Q: What chemical problem does this site pose for a nanobody? The target is a PH domain-containing protein from Mariprofundus, and the sequence may be only one domain of it.
Target: MPESQSTFIWYHAENLNMSEMKKWLKLVKEQTGAECRLYVRRKEGKTTFMESYADISPATTMAIEGLAAAHPLFNGISRRAESFLRIDEL
Starting nanobody: QVQLVETGGGLVQAGGSLRLSCAASGNISRVKYMGWFRQAPGKQRELVAAIFRGGITAYADSVKGRFTISRDNTKGSVYLQMNSLKPEDTAVYYCAAGVSINSNRLEDYWGRGTQVTVSS

The predicted pose of the binder on its target:
């Protein structure tokens, strides 16, 4: 039984083109089925992006990071991934 | 509804080569990617290499330049050519496929795994 997790991937990046980001997220969805909710924070002259993926498997997380490692959009950008098990009942 | 069968594992001396094969059968039209993962005793399962639609490939840093993933479009098979093998490559190697079941969900299918042992 595959274990579901939510994965959050953040990176500092200047000068990322939003058109190229759209193409990246489309590629991820086409290749892995994973749908991203993208967030950005701009504070003190720094721009941080966060890709959020709900309810994906650990294998899918690794596939997304594999795609990113091969993608020129992220050359020189250090992506950091953190994954959490969703708590369904509180 | 996808079955994956690995072949090609075995015992090999350091510096040697092996070629793993993975045959996929069943409803393969929804396969988004296929890849190879490995797990050594006491370690977490890790991605080794993956091949995606359009021929995009990805590799773990530890195997770049030594391993090559490929796909036979006529048979739907995926291969892992492993060269310059090191003892730290010793693991069970699993073929995996990510299969779309709806617009926002993938299911992972796994083979039974094949043992690769690299002796010094």
């Amino acid at each position: 039984m595959p274990e579901s997790q939510s994965t959050f991937i953040w990176y500092h990046a200047e000068n990322l083109n939003m058109s190229e980001m759209k193409k990246w997220l489309k590629l991820v969805k086409e290749q892995t089925g994973a749908e991203c909710r993208l967030y950005v924070r701009r504070k003190e002259g720094k721009t941080t992006f966060m890709e959020s993926y709900a309810d994906i498997s650990p294998a899918t997380t690794m596939a997304i990071e594999g795609l990113a490692a091969a993608h020129p959009l992220f050359n020189g950008i250090s992506r950091r991934a953190e994954s959490f098990l969703r708590i369904d009942e509180l | 509804q996808v079955q994956l069968v690995e072949t090609g594992g075995g015992l090999v001396q350091a510096g040697g080569s092996l070629r793993l094969s993975c045959a996929a059968s069943g409803n393969i039209s929804r396969v988004k990617y296929m890849g190879w993962f490995r797990q050594a005793p006491g370690k977490q399962r890790e991605l080794v290499a993956a091949i995606f639609r359009g021929g995009i490939t990805a590799y773990a840093d530890s195997v770049k330049g030594r391993f090559t993933i490929s796909r036979d479009n006529t048979k739907g098979s995926v291969y892992l050519q492993m060269n310059s093998l090191k003892p730290e490559d010793t693991a069970v190697y699993y073929c995996a496929a990510g299969v779309s079941i709806n617009s926002n969900r993938l299911e992972d299918y796994w083979g039974r795994g094949t043992q690769v042992t690299v002796s010094s």

A: The target offers few large features to grip. Ala59, Ala63, Gly66 and Ala70 give a helix a low, mostly greasy face, with Met62 and Leu67 adding bulk. Beside it, Lys29, Glu30, Gln31 and Thr32 bring charge and polarity. A binder must cover the smooth part closely and still satisfy the polar rim. Residues are numbered sequentially along each chain. Every structure and outcome here is computed: the effects come from a prediction model's view of the interface, and no experiment has confirmed them.

Q: How does the starting nanobody meet that surface?

A: In the model, its Phe52, in the second binding loop (CDR2), covers Gln31, Ala63 and Leu67. Tyr33 in CDR1 rests against Ala63, while framework residues Phe37 and Trp110 cover Ala59, with Phe37 also reaching Met62. Lys32 hydrogen-bonds to the backbone of Glu30, and CDR3's Asp108 to Ser57. This is the first template.

Q: Round one swaps aspartate 108 to glutamate, at the CDR3 position facing the target's Ser57. What happens?

A: Predicted binding is unchanged, so the template stays. Glu108 keeps the hydrogen bond to Ser57 and adds one to Thr60, while Ser103 loses its backbone hydrogen bond to Lys29. Both side chains are acidic, which probably explains why the longer one is tolerated.

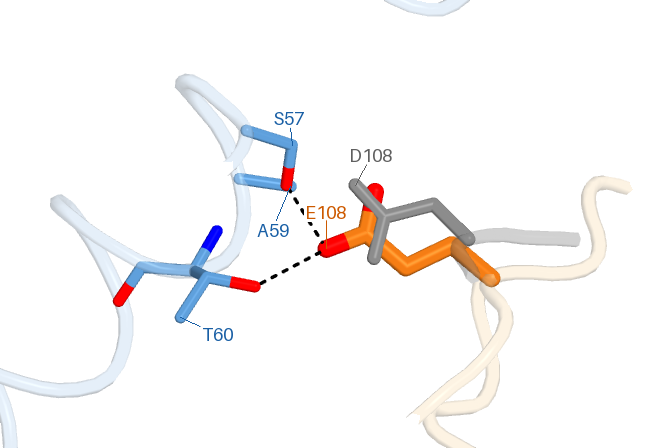
Aspartate 108 (gray) to glutamate (orange), with target residues Ser57, Ala59 and Thr60 in blue. Here and below, any dashes link polar atoms that lie close in one sampled model; a bond that most other predictions lack is treated as absent in the text.

Q: The next round has two swaps: arginine 53 to isoleucine in CDR2 and serine 103 to glutamine in CDR3. Before them, the backbones of Arg53 and Ser103 hydrogen-bond to the target's Gln31 and Lys29.

A: Together they leave predicted binding reduced, and the template is kept. The model no longer places either residue dependably. Since the old hydrogen bonds used backbone rather than side chains, the contacts don't explain the loss, nor show which swap matters.

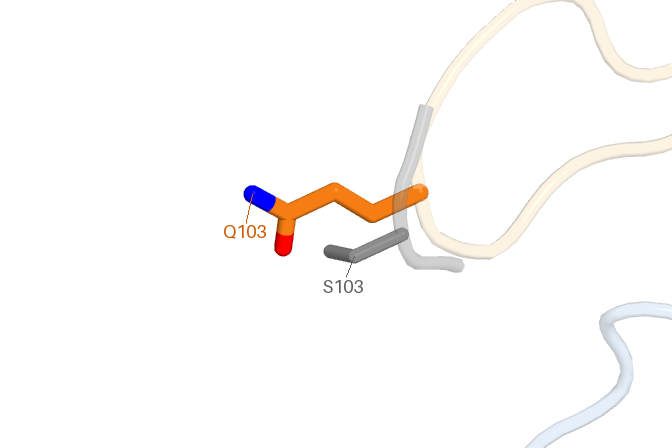
Serine 103 to glutamine, with no target residue close enough to be drawn.

Q: Now glycine 98 to asparagine, at a CDR3 position with no steady target contact.

A: This swap brings a large improvement in predicted binding and becomes the new template. Asn98 hydrogen-bonds to Thr60, and Tyr33 now also lies against Thr32. Yet Ser103 and Asn104 lose their hydrogen bonds to Lys29, and Leu106 leaves Thr32. A likely reason is that asparagine supplies a side chain where glycine has none, though the contact changes alone don't account for so large a gain.

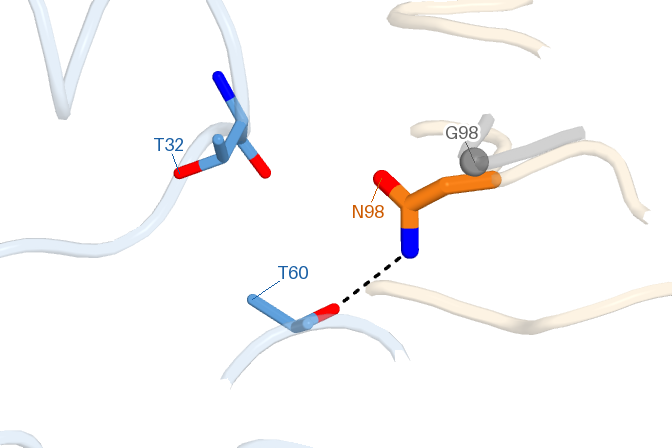
Glycine 98 to asparagine, beside target residues Thr32 and Thr60.

Q: On the Asn98 template, alanine 58 in CDR2 goes to tryptophan and leucine 106 in CDR3 to valine. Ala58 sits on the target's Gly66, Leu106 on its Gly33.

A: Reduced predicted binding is the result, so neither swap is carried forward. Trp58 still meets Gly66, but Val106 makes only slight contact with Thr32 and Gly33. Tyr33 and Asn98 both lose hydrogen bonds to Thr60, while Lys32 gains contact with Gln31 and Gly33. The bulk of tryptophan and the shorter reach of valine may each contribute; the pair can't be separated.

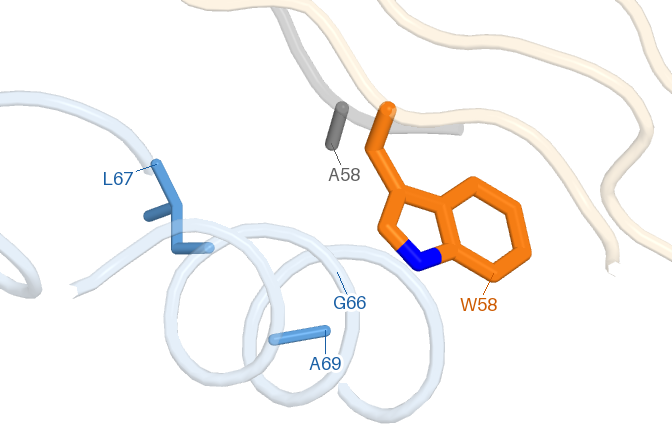
Alanine 58 to tryptophan, near target residues Gly66, Leu67 and Ala69.

Q: Aspartate 108 to glutamate again, this time with Asn98 present?

A: Unchanged predicted binding once more, and the template stands. Glu108 holds the hydrogen bond to Ser57. Asn98 loses its own to Thr60, while Lys32 picks up contact with Gln31 and Gly33. Keeping the acid probably matters more here than its exact length.

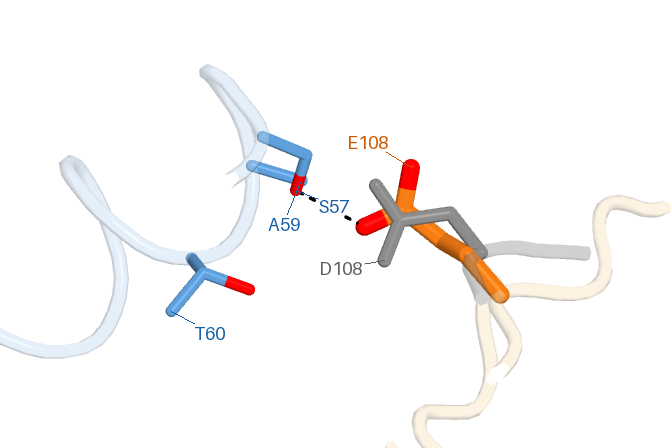
Aspartate 108 to glutamate on the Asn98 template, with target residues Ser57, Ala59 and Thr60.

Q: Next is phenylalanine 52 to leucine, at the CDR2 residue lying across Gln31, Ala63 and Leu67.

A: Predicted binding is greatly reduced, and Phe52 stays in the template. No dependable placement emerges for Leu52, so its contacts can't be read. Leucine is greasy too, but smaller and without a ring, so it probably covers this patch less well.

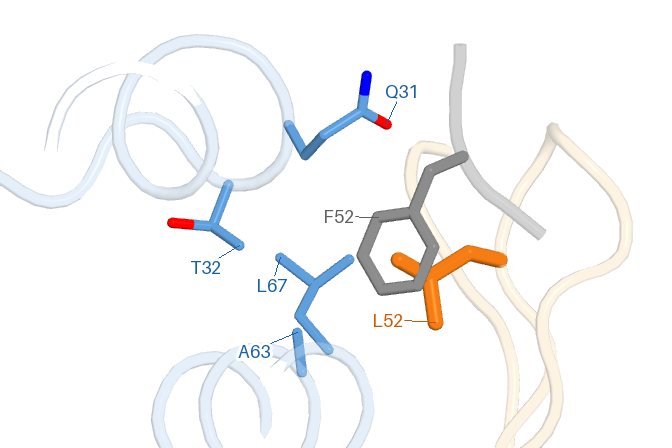
Phenylalanine 52 to leucine, with target residues Gln31, Thr32, Ala63 and Leu67.

Q: A double swap follows: isoleucine 56 to serine in CDR2, and aspartate 108 to tryptophan in CDR3. Ile56 only grazes Leu27, Gln31 and Leu67; Asp108 bonds to Ser57.

A: The pair greatly reduces predicted binding and is dropped. Neither new residue is placed with confidence. Serine gives up greasy surface and tryptophan gives up the acid, so either could be at fault, and this round can't say which.

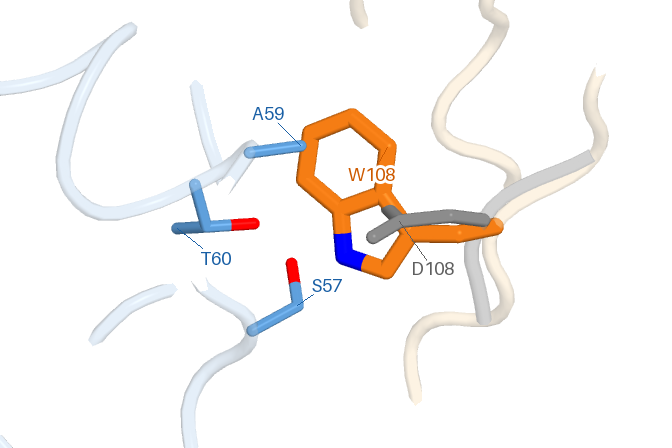
Aspartate 108 to tryptophan, the variant laid onto the earlier design's pose, with target residues Ser57, Ala59 and Thr60.

Q: Then lysine 32 to alanine in CDR1, together with arginine 53 to leucine in CDR2. Lys32 hydrogen-bonds to Glu30's backbone and touches Thr32; Arg53's backbone bonds to Gln31.

A: A large drop in predicted binding rules the pair out, leaving the template as it was. The model can't settle either residue. Alanine is too short to replace lysine's reach, which may be part of the cause, but the effect of Leu53 isn't isolated.

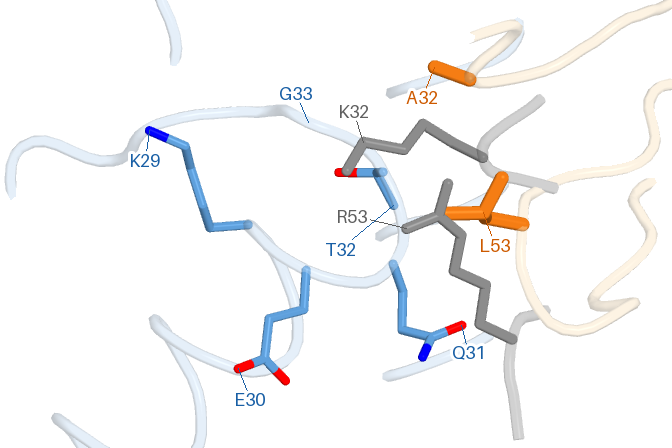
Lysine 32 to alanine and arginine 53 to leucine, with target residues Lys29, Glu30, Gln31, Thr32 and Gly33.

Q: Lysine 32 also goes to tyrosine, paired with glycine 54 to alanine in CDR2, where the glycine has no steady contact.

A: Predicted binding is improved, clearly though less dramatically than with Asn98, and both swaps enter the template. Tyr32 gives up the hydrogen bond to Glu30's backbone but spreads over Glu30, Gln31, Thr32 and Gly33. Ala54 forms a backbone hydrogen bond to Gln31. Nearby, Tyr33 gains one to Thr60's backbone, Phe52 reaches Thr32, and Ile56 settles on Gln31. The broad aromatic ring plausibly helps, but the credit is shared.

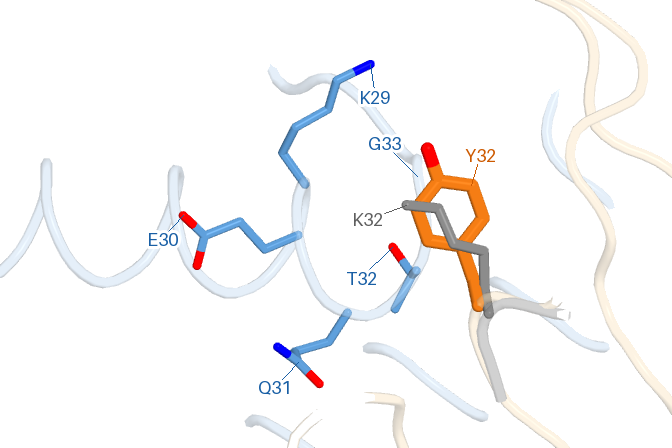
Lysine 32 to tyrosine, with target residues Lys29, Glu30, Gln31, Thr32 and Gly33.

Q: With Tyr32 and Ala54 in place, tyrosine 33 to isoleucine? This CDR1 residue touches Thr32 and Ala63 and hydrogen-bonds to Thr60.

A: It greatly reduces predicted binding, so Tyr33 remains. The whole pose changes, leaving Ile33 with only faint contact to Ser57 and Thr60. Isoleucine has neither the ring nor the hydroxyl, a probable reason for the loss.

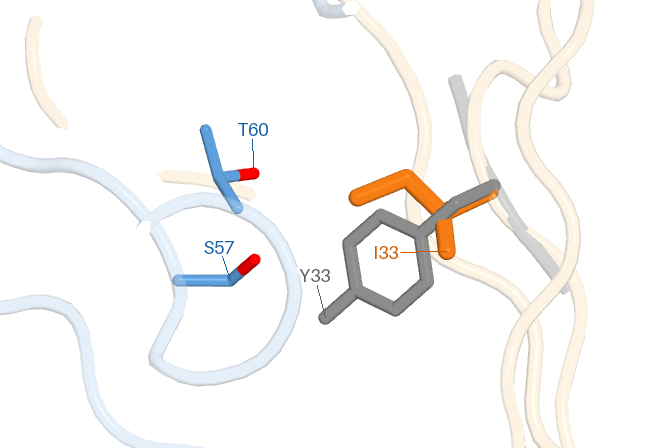
Tyrosine 33 to isoleucine, the old binder laid onto the new pose, with target residues Ser57 and Thr60.

Q: Valine 31 to leucine, also in CDR1?

A: Predicted binding is unchanged, and the template keeps valine. Neither side chain has a steady target contact, which fits the lack of effect.

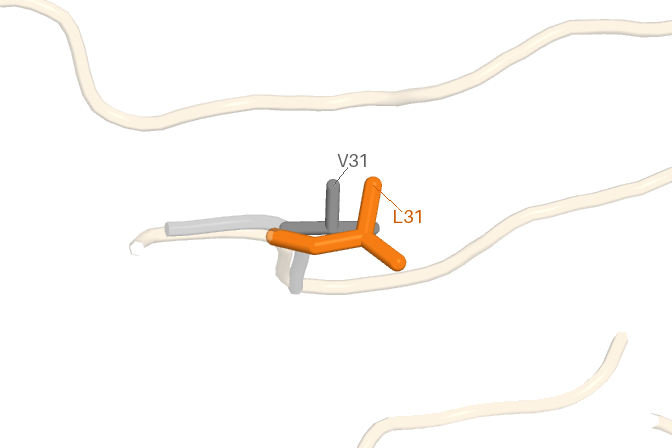
Valine 31 to leucine, with no target residue close enough to be drawn.

Q: In CDR3, glutamate 107 goes to arginine while aspartate 108 goes to glutamate. Glu107 has no steady contact; Asp108 bonds to Ser57.

A: No change in predicted binding, and no change of template. Arg107 also stays out of steady contact, while Glu108 preserves the Ser57 hydrogen bond. Reversing the charge at 107 probably matters little because that side chain is not engaged.

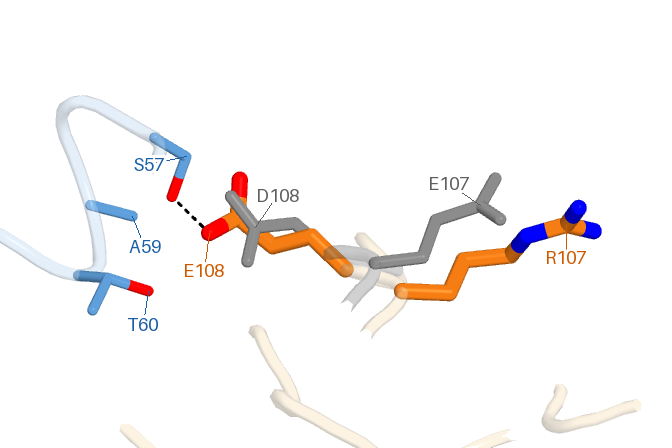
Aspartate 108 to glutamate and glutamate 107 to arginine, with target residues Ser57, Ala59 and Thr60.

Q: Asparagine 98 to leucine, replacing the residue that bonds to Thr60?

A: Predicted binding is unchanged, so Asn98 is retained. Leu98 trades the hydrogen bond for greasy contact with Thr32. Tyr33 leaves Thr32 but hydrogen-bonds to Ala59's backbone. It seems that a side chain of either character can serve here.

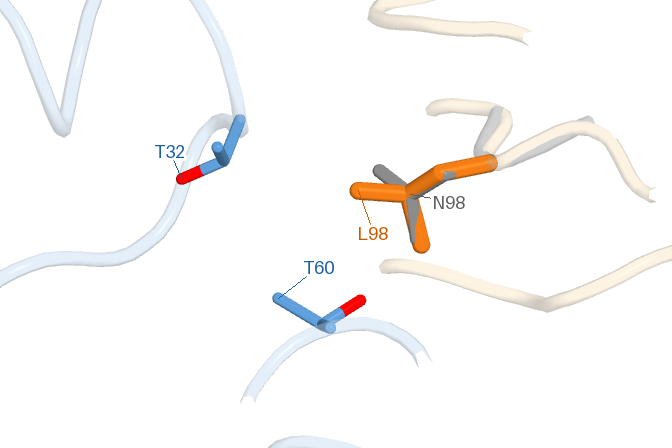
Asparagine 98 to leucine, beside target residues Thr32 and Thr60.

Q: Two neighbors in CDR2 now become tyrosine: threonine 57, which grazes Ala70, and alanine 58, which sits on Gly66.

A: Predicted binding is reduced, and both swaps are left behind. Tyr57 still only grazes Ala70 and Tyr58 still meets Gly66, but Phe52 loses Thr32. The added bulk may disturb the loop's fit, though the round doesn't separate the two.

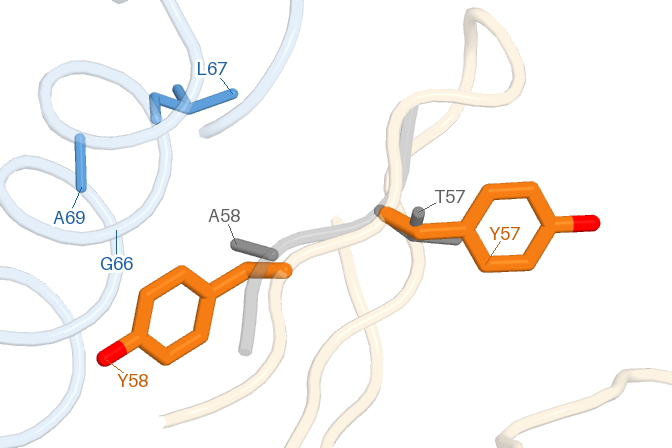
Alanine 58 and threonine 57 to tyrosine, near target residues Gly66, Leu67 and Ala69.

Q: Phenylalanine 52 to tryptophan, a larger aromatic on the central patch?

A: Predicted binding is greatly reduced; the template keeps Phe52. The binder shifts, and Trp52 covers Ala59, Thr60 and Ala63 instead of Gln31, Thr32 and Leu67. Tyr33 and Leu47 gain contact with Ala59, but Tyr32 loses Glu30 and Tyr33 loses Thr32. Tryptophan is probably too large for phenylalanine's place.

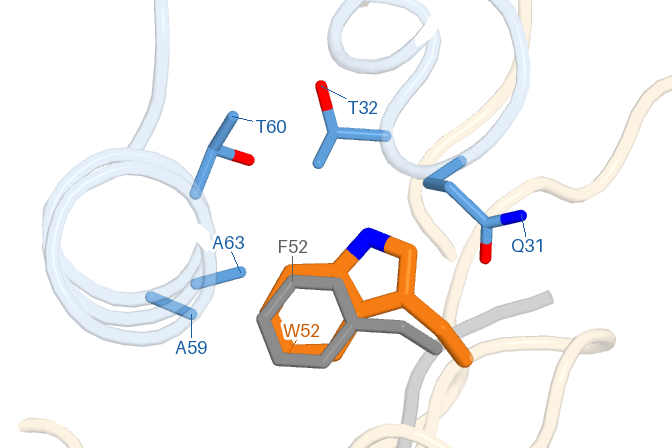
Phenylalanine 52 to tryptophan, the old binder laid onto the new pose, with target residues Gln31, Thr32, Ala59, Thr60 and Ala63.

Q: And phenylalanine 52 to leucine on this template, with Tyr32 and Ala54 alongside?

A: Again predicted binding falls by a large margin, and the swap is rejected. Leu52 has no dependable placement. The improved surroundings evidently don't make up for the missing ring.

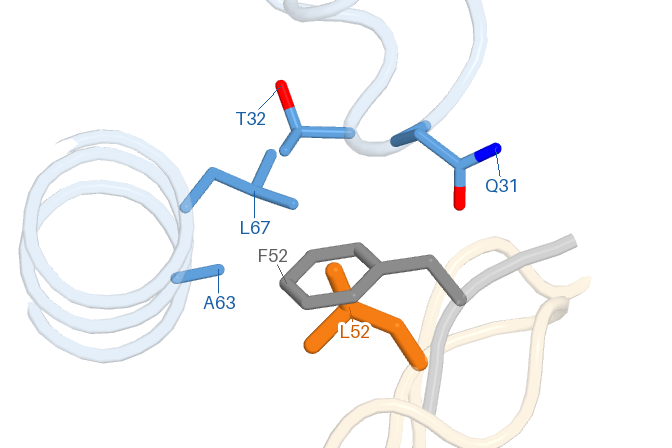
Phenylalanine 52 to leucine on the later template, with target residues Gln31, Thr32, Ala63 and Leu67.

Q: Which design stands at the end?

A: The one carrying Tyr32, Ala54 and Asn98, with predicted binding far better than the start's and a confidently modelled interface.
Final nanobody: QVQLVETGGGLVQAGGSLRLSCAASGNISRVYYMGWFRQAPGKQRELVAAIFRAGITAYADSVKGRFTISRDNTKGSVYLQMNSLKPEDTAVYYCAANVSINSNRLEDYWGRGTQVTVSS

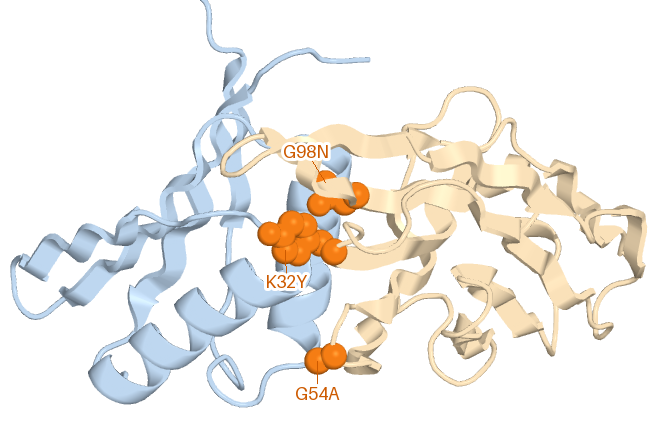
The whole final complex, target pale blue and binder pale orange, with side chains that differ from the start as orange spheres.

Q: So what does this target want from a binder?

A: The predictions favor phenylalanine at 52, over Gln31, Thr32, Ala63 and Leu67: leucine and tryptophan both fail there. They favor tyrosine at 33, for its ring and hydroxyl near Thr32, Ala63 and Thr60, though only isoleucine was tried instead. Position 98 wants a side chain rather than glycine, and asparagine and leucine do equally well. At 108, either acid suits Ser57.

Other lessons are less certain. Tyrosine at 32 looks good across Glu30 to Gly33, but it arrived with Ala54, whose backbone meets Gln31. Small alanine at 58, against Gly66, looks safer than a bulky aromatic, and leucine at 106 safer than valine, though those swaps were tested only in pairs. Phe37, Leu47 and Trp110 cover Ala59 and Met62 in the model but were never varied. Above all, the predictions advise against shrinking or enlarging the ring at 52, or stripping the aromatic from 33.